Substitutions in an antibody Fv directed at a colicin D domain

The starting design was an antibody Fv that sat with both chains against its target, a colicin D C-terminal domain-containing protein from Nostocales. All structures and binding outcomes described here were computed rather than measured.

Target sequence: MTIKYSNKQLLKKFKHAADFGLTGDFNPQRIPEWKNALEAHRISSETLEIMGTFRGRQVIHYFDPKTKLNAIYSEDKDFITAWKLSTQQIQQLETTGNLGGG

Starting design: VH: EVKLVESEGGLVQPGSSMKFSCTASGFLFSVFYMAWVRQVPGKGLEWVANIKNNGSSTDYLDSLKSRFIISRDNAKNILYLQMSSLKSEDTATYYCARAFSLYFPLYWGQGTTLTVSS VL: DIVMTQSQKFMSTSVGDRVSVTCKASQNIKTKLAWYQQKPGQSPKALIYSSNARSSGVPDRFTGSGSGTDFTLTINNVQSEDLAYFCQQEFSKPLTFGGGTKLEIK

Predicted complex (target, then binder):
């Protein structure tokens, strides 16, 4: 199963890259750096694979309970978004498996 | 609220069959991996089986897989455990569980007791 | 199979005490360890996962630590309802549990 990162989605979600340690201004040459950070997080041995929903749609959450970083992929393995979760968001992930409302 | 309610247990003789159901509510059942875990008197907790969210993949404790079948009905929000050729060592309280991650059952039902005795 | 050993089956303690419950894995399981509490007549309740991540709603008097093969659940301010504790490895199938540690409150 191949994880898919579209450049459009990576660009759109670069606003969250600082959570993953990528500080500083955006430029297009940083897209591979952002993709690599997301992939390193997803395959890390510290990261849990959690079936759930995002805004009502079925997804896979890749959640590291130590860093609180979460990356979300569709069932078809397309990257959707990622950010550092709040305590309330972690509780919601545990109870409902849902993030992004509802 | 997450709720998992196992069907009534019972006393059966060795060689019998039994089927437990677990009715789930308070969450989107078809999204989650589910498990059965049993608590054997004097021996403690023992994992029985896992099933993926769509039912396409199951795993069992090796010693049980010839006799036990985990299944799910996502339209009815029910998890099942079919047990056949029951032995005295199958005597236990059986818990339905919802996994947070594949190998971590986070939410547990109240349990249902099976006694296998001649 | 990965054997999980809780060497102390019983521990005497008093309300308000600090106790440490230990769990040893038969092989390196990294941080893939959960802790459960069980009260008489009740199902297990998850306390800790990934060695030290406290499940939501669990009081901070419960802390988990350790990696590799040696793990500890530390319970501060023991209460009268703190009765039995089990570890479970999350590393590989079959999922395996420790035999449990029962607190006997004086």
């Amino acid at each position: 199963m191949t994880i898919k990162y579209s450049n459009k989605q990576l660009l759109k979600k670069f606003k969250h890259a600082a959570d993953f340690g990528l500080t500083g201004d955006f430029n297009p040459q940083r897209i591979p750096e952002w993709k690599n950070a997301l992939e390193a997080h997803r395959i890390s041995s510290e990261t849990l694979e959690i079936m759930g929903t995002f805004r009502g749609r079925q997804v896979i959450h890749y959640f590291d309970p130590k860093t609180k970083l979460n990356a979300i992929y569709s069932e078809d393995k397309d990257f959707i978004t990622a950010w550092k979760l709040s305590t309330q968001q972690i509780q919601q992930l545990e109870t409902t498996g849902n993030l992004g409302g509802g | 609220e997450v709720k998992l309610v196992e069907s009534e247990g019972g006393l059966v003789q060795p060689g019998s069959s039994m089927k437990f159901s677990c009715t789930a509510s308070g969450f989107l059942f078809s999204v989650f991996y589910m498990a059965w875990v049993r608590q054997v008197p004097g021996k403690g907790l023992e994992w029985v089986a896992n099933i993926k969210n769509n039912g396409s993949s199951t795993d069992y404790l090796d010693s049980l897989k010839s006799r036990f079948i985990i299944s799910r009905d996502n339209a009815k929000n029910i998890l099942y455990l079919q047990m056949s050729s029951l032995k005295s060592e199958d005597t236990a309280t059986y818990y339905c569980a919802r996994a947070f991650s594949l190998y971590f059952p986070l939410y547990w039902g109240q349990g249902t007791t099976l006694t296998v005795s001649s | 199979d990965i054997v999980m050993t809780q060497s102390q089956k019983f521990m005497s303690t008093s309300v308000g005490d600090r106790v440490s419950v230990t769990c040893k894995a038969s092989q390196n399981i990294k941080t893939k360890l959960a802790w459960y509490q069980q009260k008489p007549g009740q199902s297990p309740k998850a306390l800790i996962y990934s060695s030290n991540a406290r499940s939501s709603g669990v009081p901070d008097r419960f802390t988990g630590s350790g990696s590799g093969t040696d793990f500890t659940l530390t319970i501060n301010n023991v209460q009268s309802e703190d009765l039995a504790y089990f570890c479970q490895q999350e590393f590989s199938k079959p999922l395996t549990f420790g035999g449990g540690t029962k607190l006997e409150i004086k």

The prefixes H: and L: mark the binder's heavy and light chains, and unprefixed residues belong to the target. Numbering is sequential along each chain and follows no antibody scheme.

In CDR-H3, H:F100 lay against L48, I50 and F63 of the target's strands and L93 and E94 of a helix, while H:R98 hydrogen-bonded to that helix's backbone. The other heavy-chain loops gathered around M51. CDR-L1 reached the loop residues S45 and E46, and CDR-L2, with the framework residue L:Y49, met P65 and E94. Each round made substitutions in the best design so far, called the template.

Round 1 introduced H:S30E/H:F100M. The serine had only grazed Q58, whereas the phenylalanine had filled the largely hydrophobic patch between strands and helix. The variant ranked far lower than the template. The glutamate remained marginal, and methionine kept I50, F63 and E94 but lost L48 and L93; H:S101 also left L48. A flexible chain probably covered the patch less fully than a ring, although the substitutions were not tested separately.

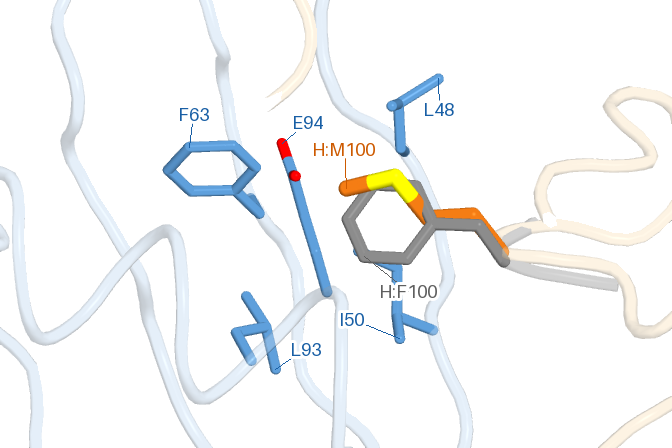
H:F100M among L48, I50, F63, L93 and E94, with the old side chain gray, the new one orange and target residues blue. In every panel, a dashed line is a polar contact in that particular model; the text counts only contacts that most of the models share.

Round 2 tested H:V31L/L:K32L. The valine had rested on M51 and G52, and the lysine had hydrogen-bonded to the backbone of S45. The modelled interface deteriorated sharply. H:L31 shifted to T53 and Q58, and L:L32, whose side chain cannot donate a hydrogen bond, merely brushed the target. New contacts from L:K30, L:T31 and L:S50 apparently did not compensate.

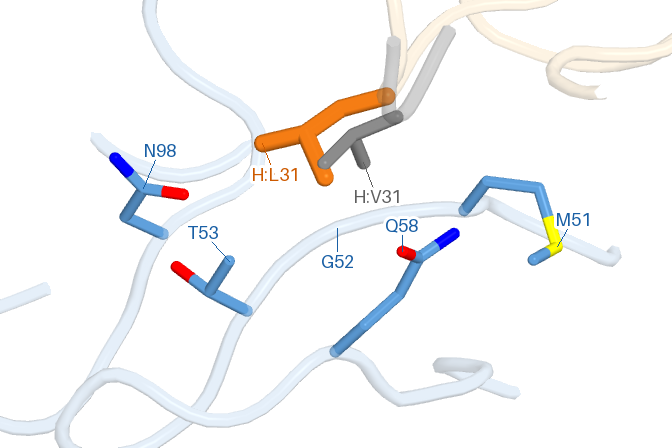
H:V31L beside M51, G52, T53 and Q58.

In round 3, H:R98I/H:F100T replaced the arginine bonded to the backbone of E94 and T95, along with the ring in the hydrophobic patch. This pair came out far behind in the prediction. No reliable placement of the Fv emerged, so new contacts could not be assigned. Both replacements were shorter, and lost hydrogen bonding, lost packing or both could have been responsible.

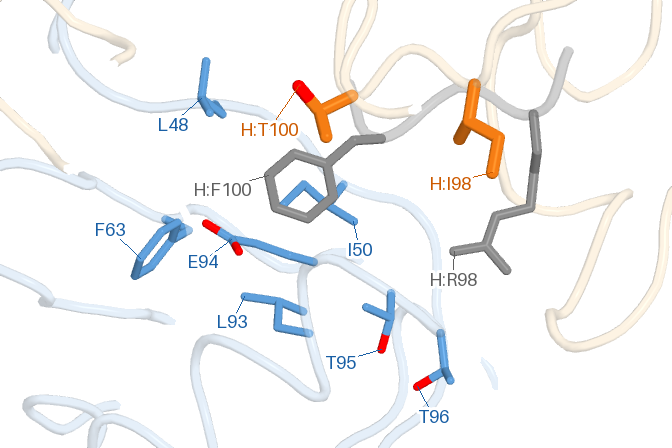
H:R98I/H:F100T with L48, I50, F63, E94 and T95.

Round 4 made H:N53S/L:T31H, where asparagine had touched M51 and threonine had hydrogen-bonded to E46. The variant ranked about level with the template and was not adopted. Serine retained little contact, while histidine preserved the bond and added packing against E46 and K66. A small loss may have offset a small gain, or neither mattered much.

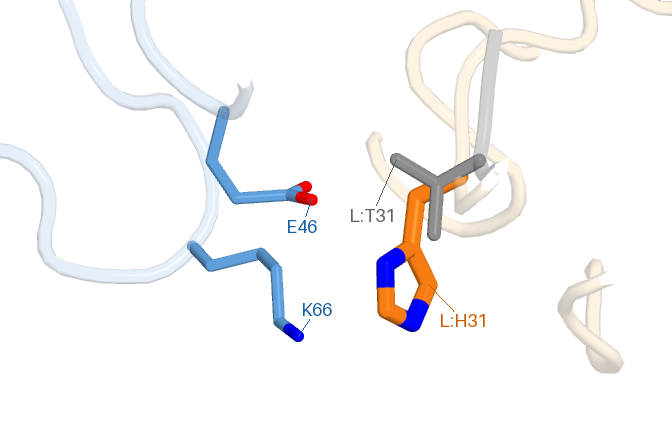
L:T31H beside E46 and K66.

Round 5 combined H:F100I/L:S55T, altering the ring in the patch and a serine at the fringe of E94. The design underperformed badly in silico. Isoleucine reached only I50 and E94, and threonine stayed peripheral. L:Y49 gained packing on E94, but H:S101 lost L48 and H:Y107 lost T95. As with methionine, hydrophobicity alone seemed insufficient without the ring's breadth.

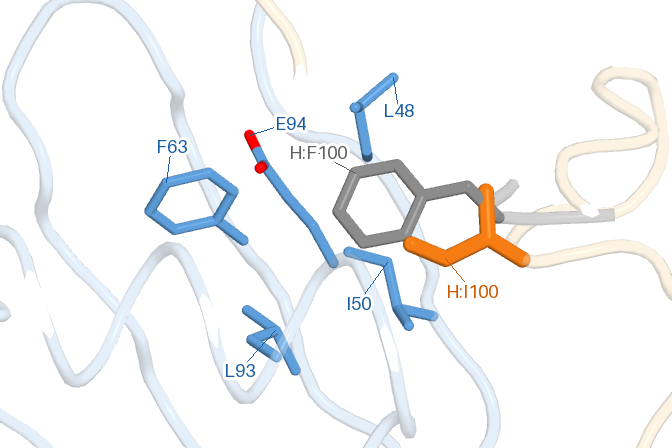
H:F100I among L48, I50, F63, L93 and E94.

In round 6, H:F100Y/L:K30R added a hydroxyl to the same ring and exchanged a lysine that had scarcely reached S45. It ranked far lower, and the model could not settle on a binding orientation. The patch may have lacked room or a polar partner for the hydroxyl, though an effect of the arginine could not be excluded.

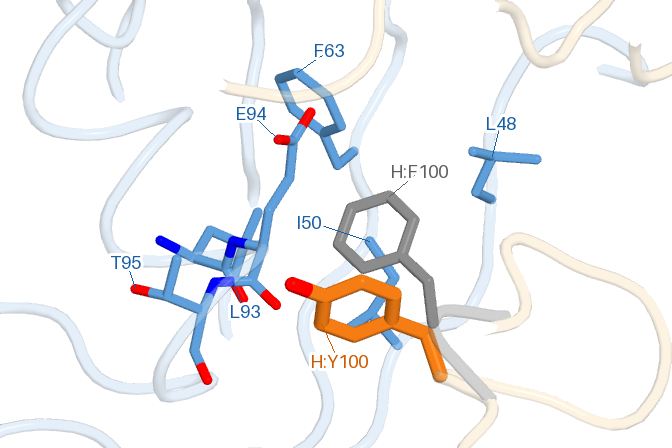
H:F100Y laid onto the template's pose, near L48, I50, F63, L93 and E94.

Round 7 applied L:K32P alone to the lysine bonded to the S45 backbone. The modelled interface deteriorated. Proline made no persistent contact with the target, which suggested that the lysine's bond was useful, although proline might also have strained CDR-L1.

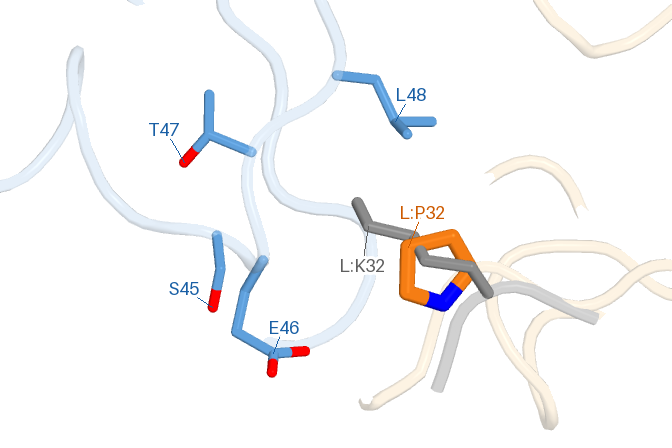
L:K32P beside S45, E46, T47 and L48.

Round 8 tried H:S101V/L:K32R, changing a serine that lay against L48 and, again, the lysine at S45. The variant fell far behind in the prediction and had no dependable pose. Arginine kept the positive charge but changed its shape, and valine added a branched side chain next to H:F100. Without contacts to inspect, the cause remained unresolved.

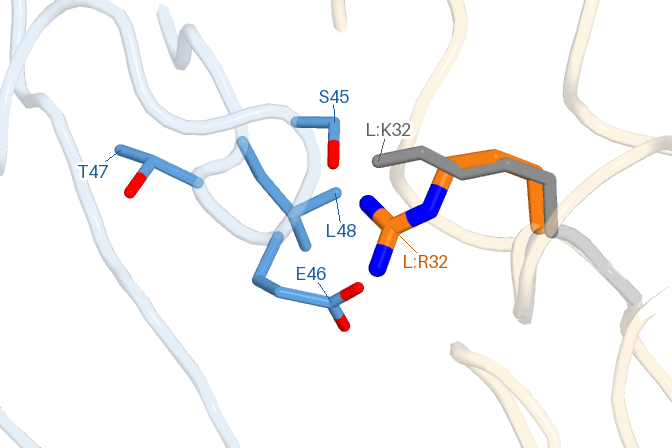
L:K32R near S45, E46, T47 and L48.

Round 9 made the single substitution L:S56P. The serine had contacted Q91 and hydrogen-bonded to E94 through both backbone and side chain. The result ranked far lower. Proline lay against E94 and T95 without either bond, and H:S101 lost L48. Proline has neither a backbone NH nor a hydroxyl, so it probably left the E94 carboxylate short of donors.

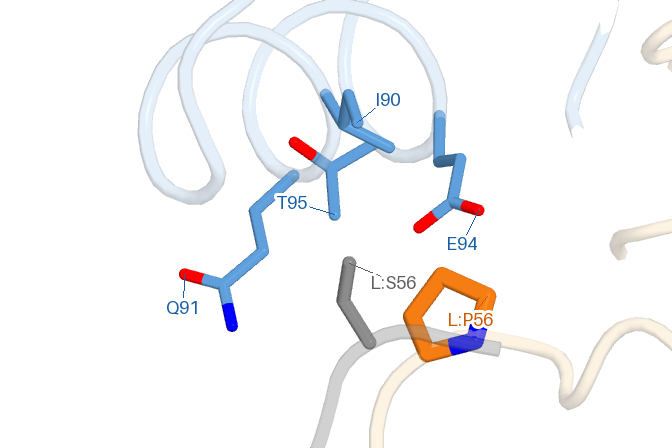
L:S56P beside I90, Q91, E94 and T95.

In round 10, H:Y33H replaced a CDR-H1 tyrosine that had rested on M51. The modelled interface improved, and the variant became the template. Histidine still lay on M51, while H:S101 lost its contact with L48. A smaller ring evidently sufficed, but the contacts did not explain the gain.

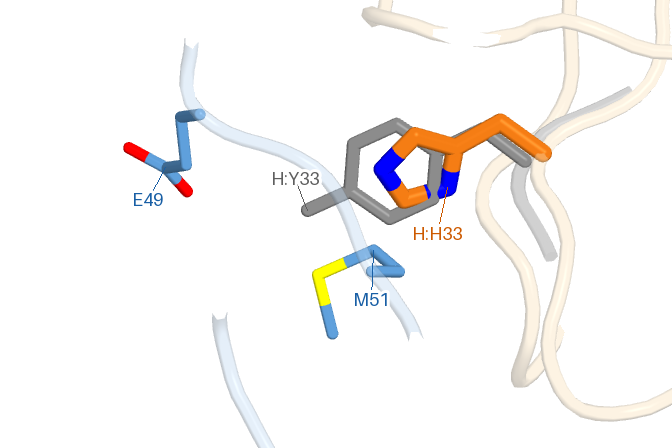
H:Y33H beside E49 and M51.

Round 11 brought L:A53V/L:S55V into CDR-L2, where alanine had touched P65 and serine had skimmed E94. The pair outperformed the template in silico and was carried forward. Each valine kept its predecessor's contact. Slightly more nonpolar bulk may have fitted the P65 ring better or steadied the loop, but neither substitution could be credited alone.

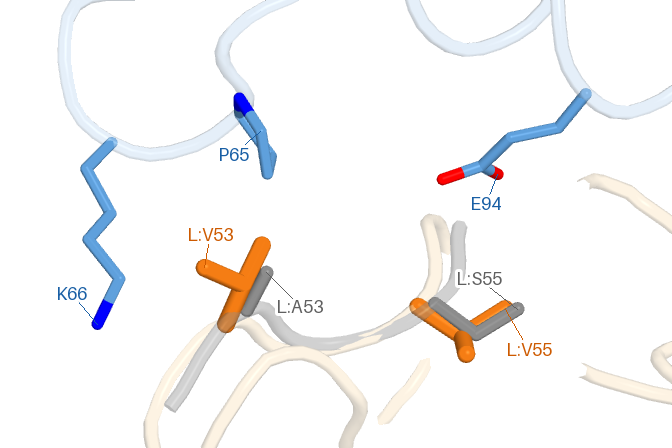
L:A53V/L:S55V with P65, K66 and E94.

Round 12 tested H:Y107I/L:V55F. The tyrosine had leaned on T95, and the newly installed valine had hardly met E94. This design ranked far lower. Phenylalanine now pressed on E94, but isoleucine made no lasting contact, H:L106 lost E94, and H:F100 lost F63 and L93. The added bulk, the missing tyrosine or both may have unseated CDR-H3.

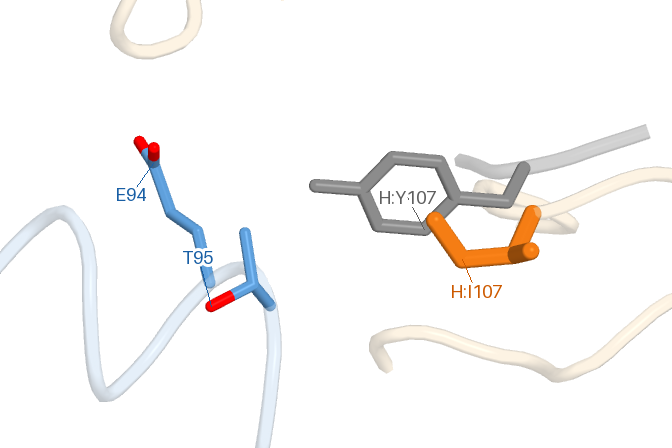
H:Y107I beside E94 and T95.

In round 13, H:F27L/H:Y107R exchanged two aromatic residues at T95, the first barely in contact and the second packed against it. The prediction was essentially unchanged, and the template was retained. Neither new side chain held a steady contact. H:Y107 thus appeared dispensable, which shifted suspicion for round 12 toward L:V55F without clearing the isoleucine.

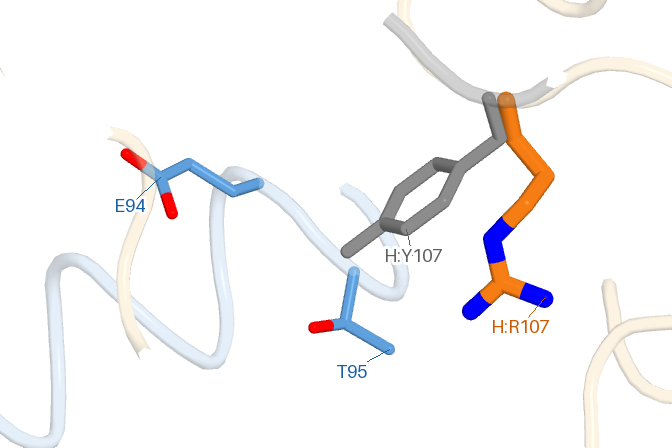
H:Y107R beside E94 and T95.

Round 14 introduced H:F32L/L:S50H. In the template, the phenylalanine lay on T96 and the serine's backbone hydrogen-bonded to K66. The variant came out behind in the prediction. Leucine only grazed the target, whereas histidine bonded to E46 and packed against E46, P65 and K66. H:V2 and H:V31 also gained contacts, but light-chain positions 50 and 52 both lost their bonds to K66. The additions seemed worth less than what they displaced.

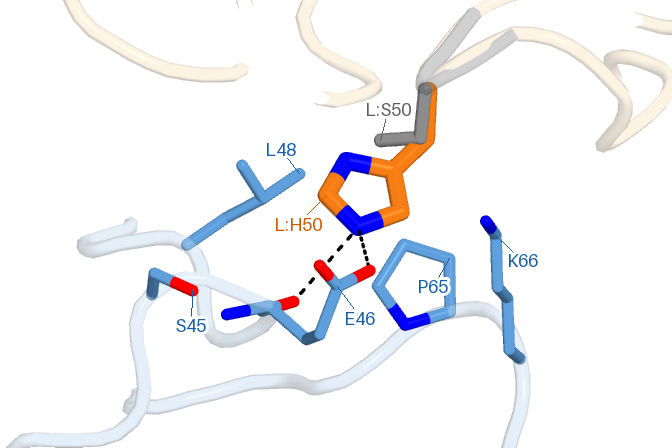
L:S50H among S45, E46, L48, P65 and K66.

Round 15 changed the same partners of T96 and K66 with H:F32L/L:S50P. The modelled interface deteriorated severely. Proline touched P65 but made no bond to K66, and leucine just brushed M51. Although H:F104 gained L48, H:V31 lost G52, H:R98 its bond to E94, and H:F100 its contact with F63. Since both rounds shared the leucine, the larger drop pointed to proline, perhaps through a shift of the whole Fv.

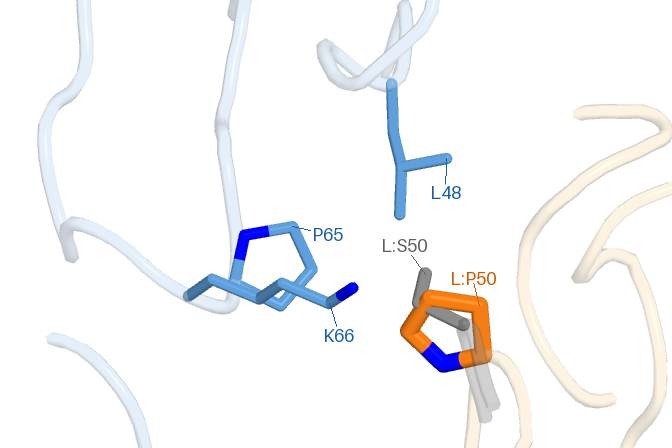
L:S50P near L48, P65 and K66.

In round 16, H:F100D/L:Y49D placed aspartates at the ring in the patch and at the tyrosine covering L48 and P65. The design underperformed heavily in silico, with no trustworthy placement on the target. Burying short, charged side chains against nonpolar surface was probably costly, and nearby E94 may have repelled them.

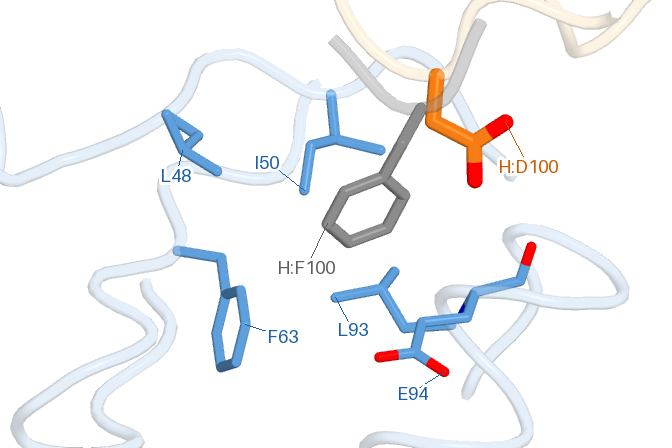
H:F100D laid onto the template's pose, among L48, I50, F63, L93 and E94.

Round 17 made H:F32K/L:N52D. The phenylalanine had contacted T96, and the asparagine had hydrogen-bonded to K66. The variant ranked higher and became the template. Lysine bonded to the backbone of M51, aspartate formed a salt bridge with K66, and H:V31 gained Q58. Each new charge had found a suitable partner, a plausible source of the gain, though their shares could not be separated.

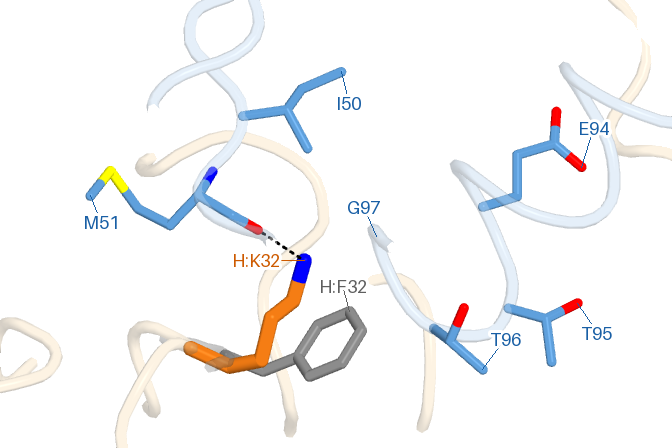
H:F32K with I50, M51, T95, T96 and G97.

Round 18 tested L:Y49R at the tyrosine that lay across L48 and P65 and hydrogen-bonded to E94. It came out far behind in the prediction, and its position on the target was uncertain. Arginine could in principle have paired with E94, but it probably could not replace a ring that covered nonpolar surface while positioning a hydroxyl.

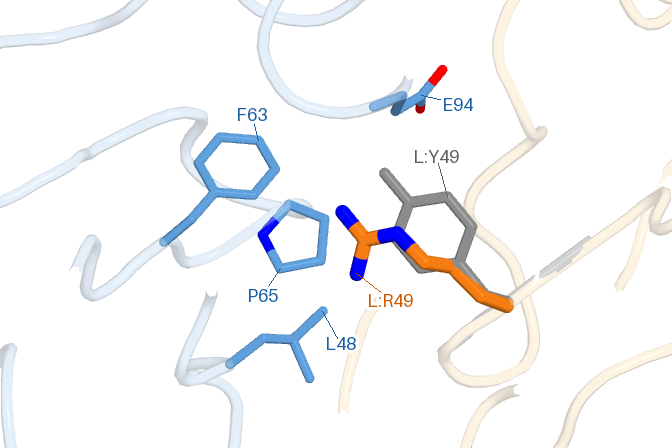
L:Y49R laid onto the template's pose, near L48, F63, P65 and E94.

The best design overall was that of round 17, carrying H:F32K/H:Y33H/L:N52D/L:A53V/L:S55V. It ranked far higher than the starting design, and its interface was predicted with confidence.

Final design: VH: EVKLVESEGGLVQPGSSMKFSCTASGFLFSVKHMAWVRQVPGKGLEWVANIKNNGSSTDYLDSLKSRFIISRDNAKNILYLQMSSLKSEDTATYYCARAFSLYFPLYWGQGTTLTVSS VL: DIVMTQSQKFMSTSVGDRVSVTCKASQNIKTKLAWYQQKPGQSPKALIYSSDVRVSGVPDRFTGSGSGTDFTLTINNVQSEDLAYFCQQEFSKPLTFGGGTKLEIK

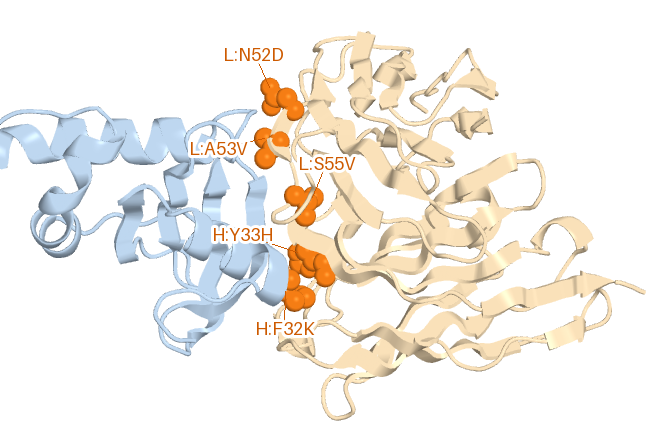
The whole final complex, with the target pale blue, the binder pale orange and side chains that differ from the start as orange spheres.

Against this target, the predictions favored phenylalanine at H:100, spanning L48, I50, F63, L93 and E94. Every variant that replaced it ranked far lower, though each also carried a second substitution. They also favored hydrogen-bond donors around E94: tyrosine at L:49 and serine at L:56, both supported by single substitutions, and, less certainly, arginine at H:98 for the helix backbone. Lysine at L:32, bonded to S45, was preferred in every comparison.

Around this core, the predictions favored modest, well-matched side chains: histidine at H:33 against M51, valines together at L:53 and L:55, and lysine at H:32 together with aspartate at L:52, facing the M51 backbone and K66 respectively. Positions H:27, H:53, H:107 and L:31 tolerated some change. The features to avoid were prolines in place of hydrogen-bonding light-chain residues, charges in place of the rings over L48, and probably bulky side chains at L:50 or L:55, where new contacts came with the loss of established ones.